Q: The target is the probable csgAB operon transcriptional regulatory protein of Salmonella typhimurium: MFNEVHSSHGHTLLLITKPSLQATALLQHLKQSLAITGKLHNIQRSLEDISAGCIVLMDMMEADKKLIHYWQDNLSRKNNNIKTLLLNTPDDYPYREIENWPHINGVFYATEDQEHVVSGLQGILRGECYFSQKLASYLITHSGNYRYNSTESALLTHREKEILNKLRIGASNNEIARSLFISENTVKTHLYNLFKKIAVKNRTQAVSWANDNLRR

The starting design is a 67-residue minibinder: MSAKEDHRLYIAAQIIFNAAQKNNDPEGGLANLEDMLRQFPGMSAELRAMIEAKMAVLREQIRRQRQ

In silico complex, binder last:
Amino acid sequence: MFNEVHSSHGHTLLLITKPSLQATALLQHLKQSLAITGKLHNIQRSLEDISAGCIVLMDMMEADKKLIHYWQDNLSRKNNNIKTLLLNTPDDYPYREIENWPHINGVFYATEDQEHVVSGLQGILRGECYFSQKLASYLITHSGNYRYNSTESALLTHREKEILNKLRIGASNNEIARSLFISENTVKTHLYNLFKKIAVKNRTQAVSWANDNLRR
Amino acid sequence: MSAKEDHRLYIAAQIIFNAAQKNNDPEGGLANLEDMLRQFPGMSAELRAMIEAKMAVLREQIRRQRQ
Repeated sequence: MFNEVHSSHGHTLLLITKPSLQATALLQHLKQSLAITGKLHNIQRSLEDISAGCIVLMDMMEADKKLIHYWQDNLSRKNNNIKTLLLNTPDDYPYREIENWPHINGVFYATEDQEHVVSGLQGILRGECYFSQKLASYLITHSGNYRYNSTESALLTHREKEILNKLRIGASNNEIARSLFISENTVKTHLYNLFKKIAVKNRTQAVSWANDNLRR
Repeated sequence: MSAKEDHRLYIAAQIIFNAAQKNNDPEGGLANLEDMLRQFPGMSAELRAMIEAKMAVLREQIRRQRQ
């Protein structure tokens, strides 16, 4: 009987790694969980053709510097609407090196479990990307000095923008809490997380950041 | 525009779109992508097409939210 599957519109998964029973099992799990086709490709072997709309999972645990350079160059020559994601990425892999990957759409670190990889890939199929907040902030900052300021605010939630705008007009934590119908302790938590997110140490710096990065 | 600058905009556009989805803020996302198109008229045709496709998704979301 035909499984007329809800097509993911030509997407297929390409797992580039060292062939093994573990790699095969991972690929099968991803194929079943995402309801898409997929292939395993030996990271040590060249690849000339990649299907249009392919989602490439590059296993960074199996990639030395030579292989990284090869695959970055190989993928840069592909323009078939492919997407590149890094898998098993070391925690200390430099952010600067991530932007060298063509078609980069996300990074799965070695600490991610399979269910987080599945949910991340589901997002990729919806047209989303998978970058940590810290990595995303870095990547936005490096898109151009003059123009990065207007795009950097896109990482903030609506609530975070509201809080920053209240800070800009001199609102106290109590005033912010009242206007947003939340507790003062909740405001303090939001401020702490917000200050970390925009890399400022205090309220004065946050106001300065908001004046430079938010619209009036 | 250089290939490296084009690639950086590609990454930025993805992040902007993703943030709009996660924040349920398609109007903000659309505005930011429109600003990107205005600021970087020399981007590749391929990148422009990708950005415009994401803008179309956001416009449809805005339309649905207003209903």

Where do they meet?

A: Binder helix 1 lies across the target's loops around Glu99 to Asn105 and Gly127 to Phe131, and a hydrophobic helical patch of Ala136, Leu139 and Ile140. Helices 2 and 3 add flanking contacts. All structures and outcomes here are computed predictions, not measurements. Each variant is compared with the template, the best design so far.

Q: Is Asn18 to Tyr, in helix 1, favourable or unfavourable for binding?

A: Strongly unfavourable, as predicted. Asn18 rests against target Cys129 and hydrogen-bonds to its backbone. With Tyr, no reliable binding arrangement emerges, suggesting the ring is too bulky here.

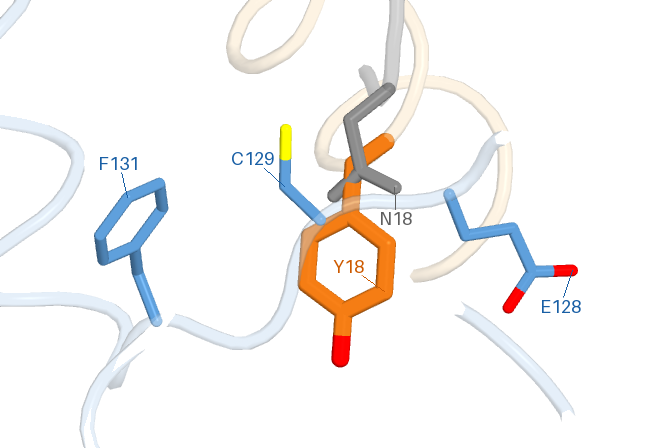
Asn18 to Tyr, with the old side chain gray, the new one orange, and target Glu128, Cys129 and Phe131 blue. Only one of the repeated predictions is pictured each time, with dashes for its possible hydrogen bonds; only those that persist from model to model count as bonds in the text.

Q: Is His7 to Asn, early in helix 1, likely to strengthen binding?

A: No, it is predicted to be neutral. His7 touches target Pro102 and hydrogen-bonds to the backbone of Glu99 and Trp101. Asn only grazes that loop, so those bonds seem dispensable.

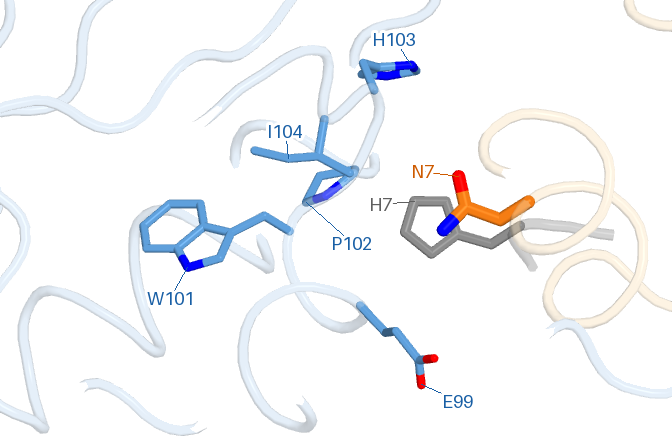
His7 to Asn, with target Glu99, Trp101 and Pro102.

Q: With Arg8 to Lys next door, does the binder become less sticky?

A: No, it is modelled as about equally sticky. A salt bridge to target Glu99 gives way to contact with Ser143, and new packing elsewhere may compensate.

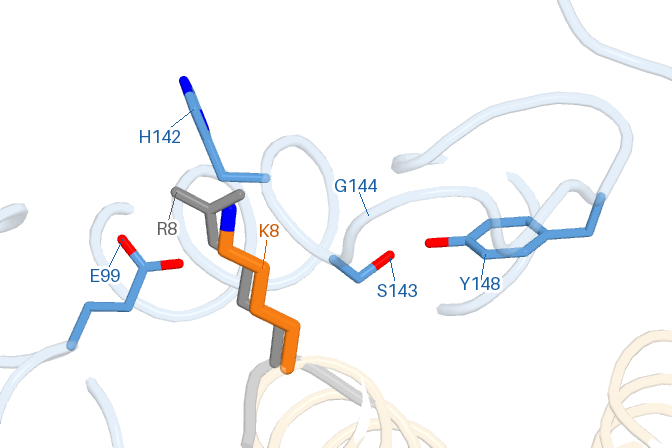
Arg8 to Lys, with target Glu99 and Ser143.

Q: Would Gln21 to Asn, late in helix 1, help or hurt?

A: It probably hurts, by the prediction. Gln21 has no steady target contact and Asn only brushes target Glu128. Local contacts explain little, though binder Asp25 and Asp35 lose salt bridges.

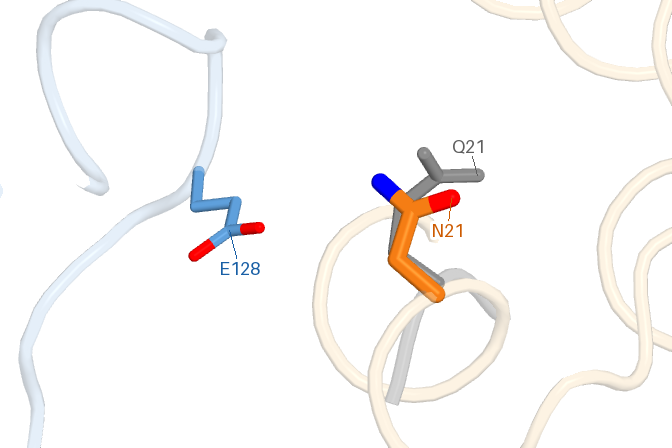
Gln21 to Asn, with target Glu128.

Q: I only have budget for variants that improve binding. Does His7 to Gln qualify?

A: It doesn't; predicted binding is flat. Gln keeps the backbone hydrogen bonds to target Glu99 and Trp101 but loses contact with Pro102. The position again looks tolerant.

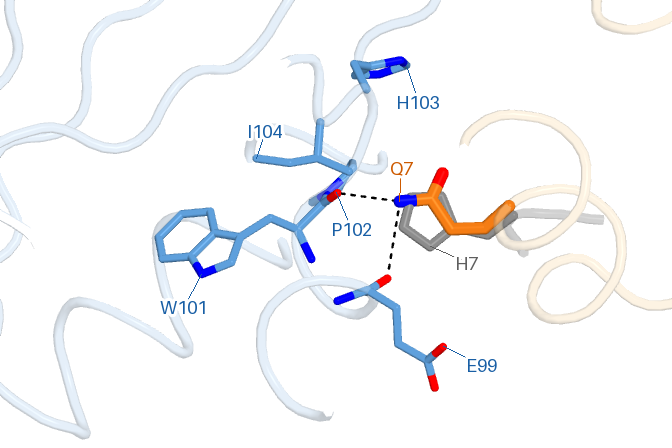
His7 to Gln, with target Glu99, Trp101 and Pro102.

Q: Is Ala19 to Tyr, in helix 1, favourable or unfavourable?

A: Unfavourable, in the prediction. Tyr keeps Ala's contact with target Leu155 and adds hydrogen bonds to that backbone and Lys197. However, binder Gln14, Asn23 and Asp25 lose contacts, perhaps because accommodating the ring shifts the binder.

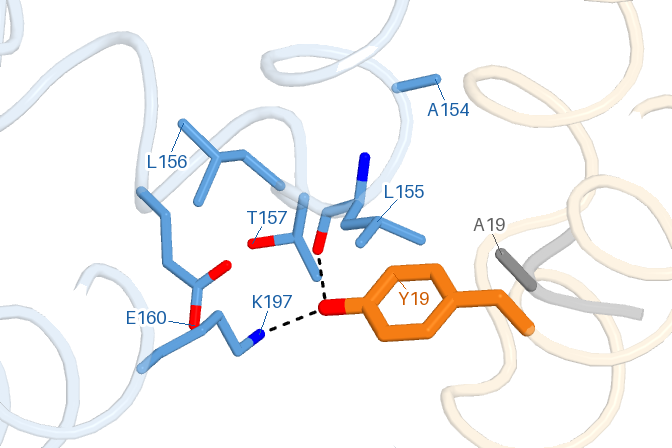
Ala19 to Tyr, with target Leu155 and Lys197.

Q: Is Ile15 to Val, midway along helix 1, likely to strengthen binding?

A: No, it is expected to weaken it. Ile15 nestles among target Phe131, Ala136, Leu139 and Ile140. Val, one carbon smaller, loses Leu139 and presumably fills this hydrophobic patch less well.

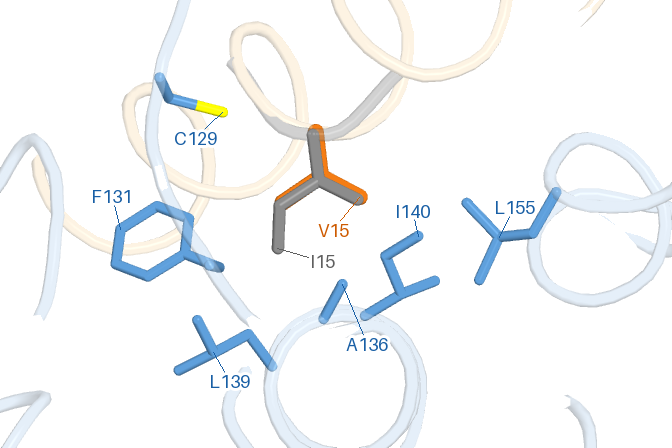
Ile15 to Val, with target Phe131, Ala136, Leu139 and Ile140.

Q: Does Gln39 to Leu, in helix 2, make the binder less sticky?

A: Yes, less sticky as modelled. Gln39 lies against target Arg147, whereas Leu only skims Ser150. This polar stretch may suit an amide better than a hydrocarbon.

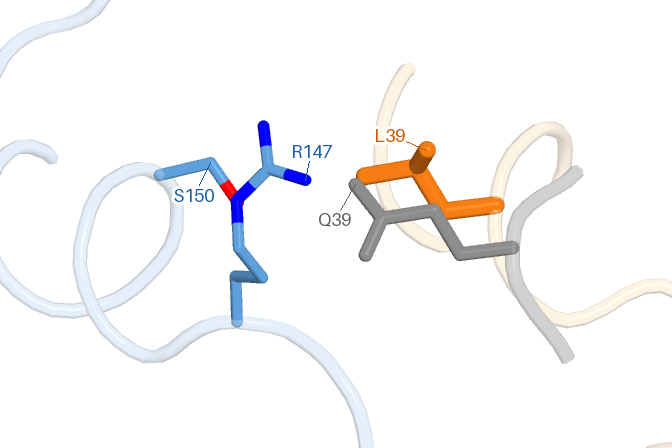
Gln39 to Leu, with target Arg147 and Ser150.

Q: Would Phe17 to Tyr, in helix 1, help or hurt?

A: It is predicted to help slightly, and this variant becomes the template. Either ring only grazes target Gly127, so the hydroxyl has no obvious role. Elsewhere, binder Ile16 and Gln39 gain contact with target Tyr146.

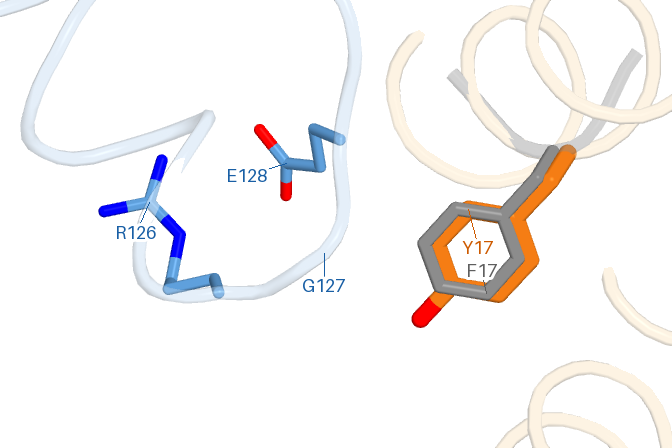
Phe17 to Tyr, with target Arg126, Gly127 and Glu128.

Q: Does Ala12 to Met, in helix 1, qualify for my budget?

A: It doesn't; predicted binding drops sharply. Ala12 lightly touches target Ile140 and Ser143. With Met the binder cannot be placed reliably, leaving no contacts to explain why.

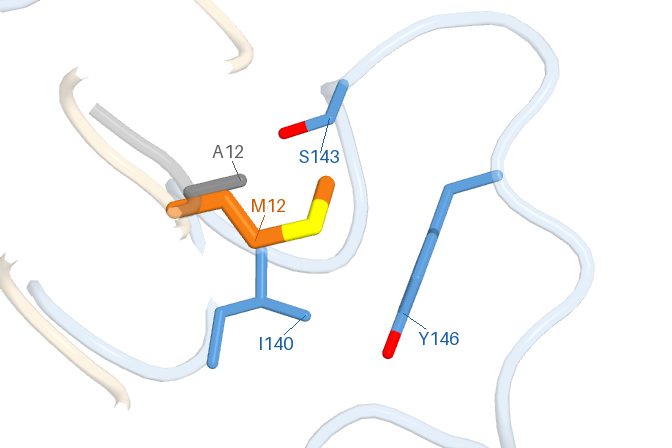
Ala12 to Met, with target Ile140, Ser143 and Tyr146.

Q: Is Tyr10 to Ser, also in helix 1, favourable or unfavourable?

A: The prediction is strongly unfavourable. Tyr10 leans on target His103 and hydrogen-bonds to Asn105. Ser yields no dependable complex, plausibly because it keeps a hydroxyl but lacks the ring's surface and reach.

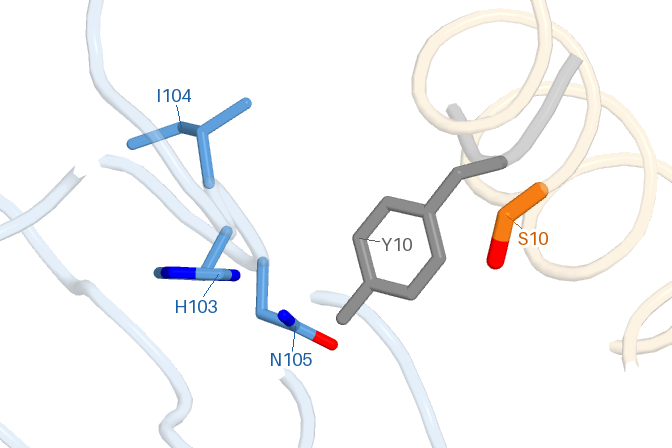
Tyr10 to Ser, with target His103, Ile104 and Asn105.

Q: Is Asn23 to Thr, at the end of helix 1, likely to strengthen binding?

A: No, computed binding weakens. Thr keeps Asn's contact with target Thr157 and adds Leu156. But binder Gln39 loses a hydrogen bond and binder Lys22 approaches target Arg126, where repulsion may contribute.

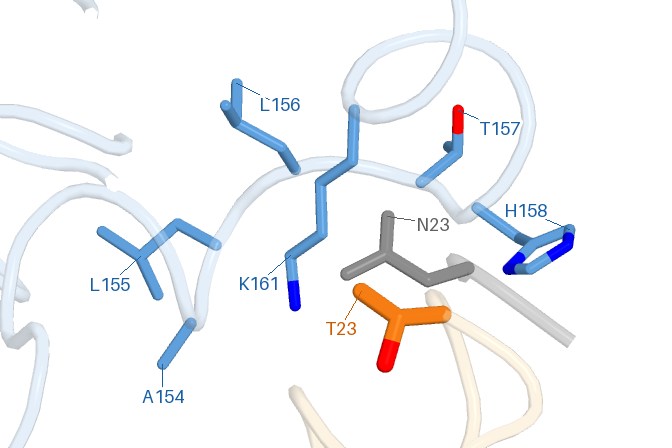
Asn23 to Thr, with target Leu156 and Thr157.

Q: With Lys54 to Thr, in helix 3, does the binder become less sticky?

A: Yes, far less sticky in the model. Lys54 hydrogen-bonds to the backbone of target Gly127. Thr is probably too short to do so, and the binder finds no convincing placement.

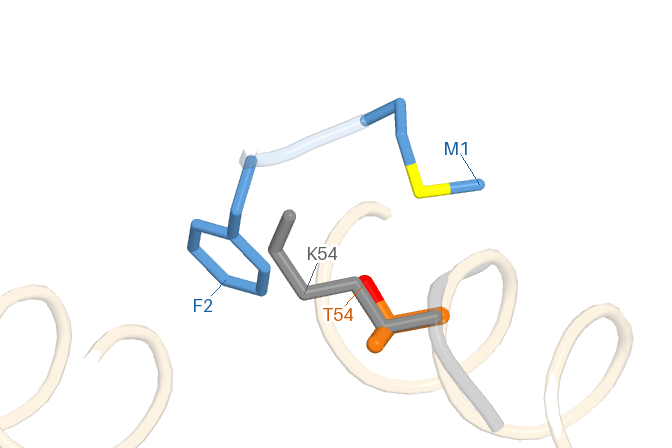
Lys54 to Thr, with the old binder laid onto the new pose and target Met1 and Phe2 drawn.

Q: Would Gln39 to Val help or hurt?

A: It is expected to hurt. In this template, Gln39 touches target Tyr146 and Arg147 and hydrogen-bonds to the latter's backbone. Val contacts target Arg215 instead. As with Leu, losing the long polar side chain seems costly.

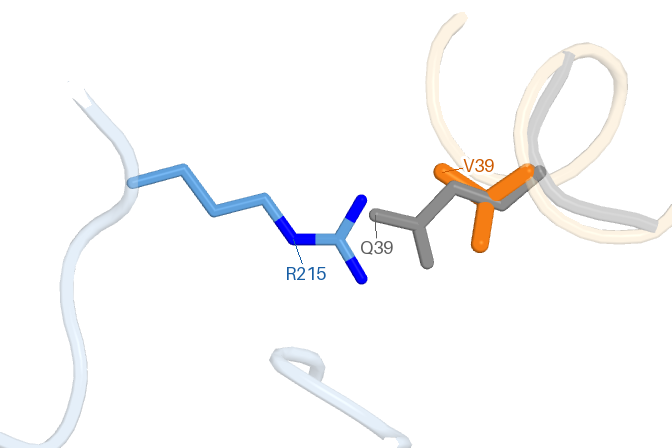
Gln39 to Val, with the old binder laid onto the new pose and target Arg215 drawn.

Q: Does Ala12 to His earn a place in my budget?

A: It does; predicted binding goes up, and the edit joins the template. Where Ala hardly reaches the target, His presses against Ile140 and hydrogen-bonds to the backbone of Leu139. Binder contacts also shift from target Tyr146 toward Ala154 and Leu155, so the gain may not be purely local.

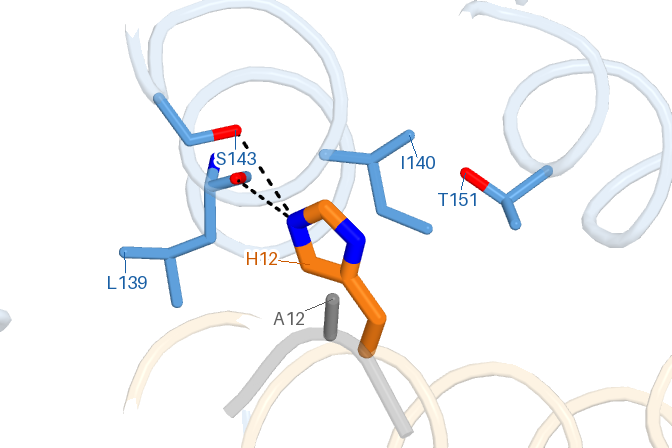
Ala12 to His, with target Leu139 and Ile140.

Q: Is Asn18 to Thr favourable or unfavourable?

A: Strongly favourable in the prediction, so the template takes it on. Thr keeps Asn's packing and backbone hydrogen bond with target Cys129 and adds contact with Glu128, as does binder Tyr17. Given the result with Tyr18, a compact polar residue seems to fit this loop best.

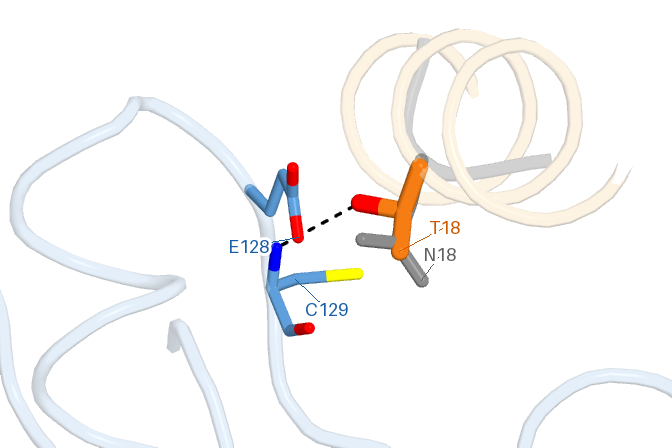
Asn18 to Thr, with target Glu128 and Cys129.

Q: Is His12 to Thr likely to strengthen binding?

A: No, it is modelled as neutral. Thr trades the contacts with target Leu139 and Ile140 for Tyr146, while binder Arg8 regains its salt bridge to target Glu99. The hydrogen bond from His12 therefore appears replaceable.

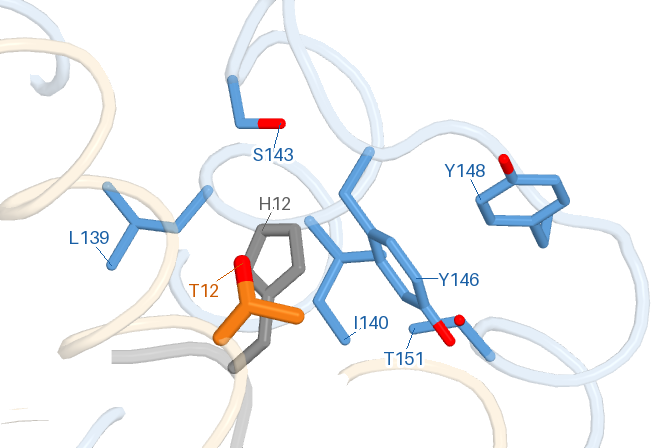
His12 to Thr, with target Leu139, Ile140 and Tyr146.

Q: On this template, does Gln21 to Asn make the binder less sticky?

A: Yes, it is predicted to be less sticky. Gln21 now rests on target Glu128; Asn keeps that contact and adds a hydrogen bond. Binder Phe40 loses target Tyr146, but the contacts don't clearly explain the decline.

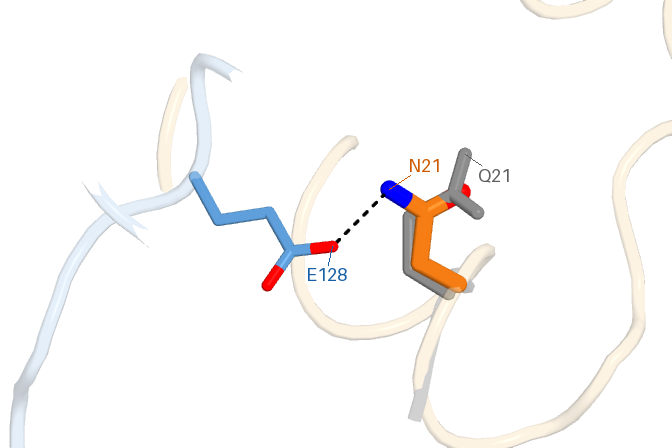
Gln21 to Asn, with target Glu128.

Q: Would Asn23 to Asp help or hurt?

A: Neither, really, as computed. Asp still touches target Thr157 but swaps a backbone hydrogen bond to Leu155 for a salt bridge with Lys197. Repulsion from nearby target Glu160 may cancel any benefit.

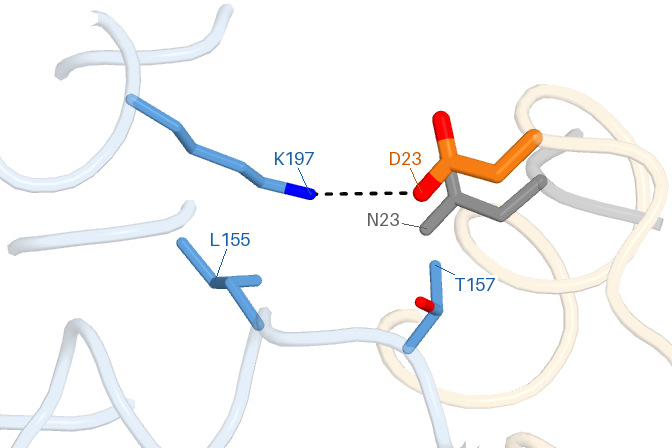
Asn23 to Asp, with target Leu155, Thr157 and Lys197.

Q: Which design is best overall?

A: The one carrying Phe17 to Tyr, Ala12 to His and Asn18 to Thr: MSAKEDHRLYIHAQIIYTAAQKNNDPEGGLANLEDMLRQFPGMSAELRAMIEAKMAVLREQIRRQRQ

Its predicted binding is far better than the starting design's, and its interface is modelled with confidence.

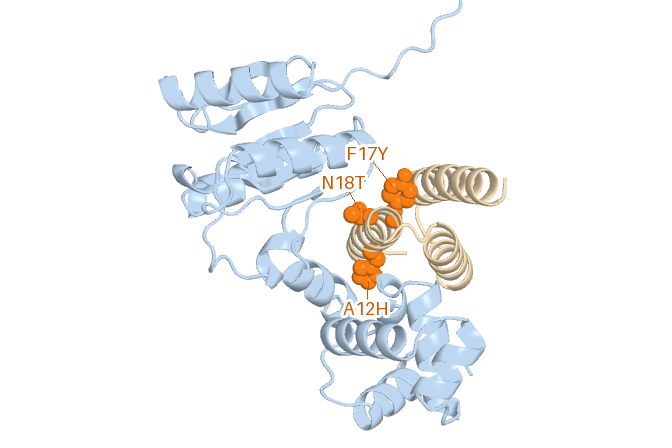
The final complex, with the target pale blue, the binder pale orange and side chains that differ from the start as orange spheres.

Q: What does this target want from a binder?

A: The predictions favour a helix that fills the hydrophobic patch and hydrogen-bonds to the neighbouring loops. On the binder, that means a full-sized Ile15, an aromatic Tyr10 reaching target His103 and Asn105, and a compact polar Thr18 against target Glu128 and Cys129. Binder Ile11 and Gln14 share this face, though no variant tests them.

Binder position 12 does well with His or Thr, and position 17 slightly prefers Tyr. Long polar side chains are favoured at Gln21, Gln39 and especially Lys54. Positions 7 and 8 tolerate the polar replacements tried, and 23 accepts Asn or Asp.

The predictions argue against Tyr at 18 or 19, Met at 12, Thr at 23, Leu or Val at 39, and shortening 10, 15, 21 or 54. They also caution against judging an edit by an added hydrogen bond or salt bridge, since the rest of the interface can shift with it.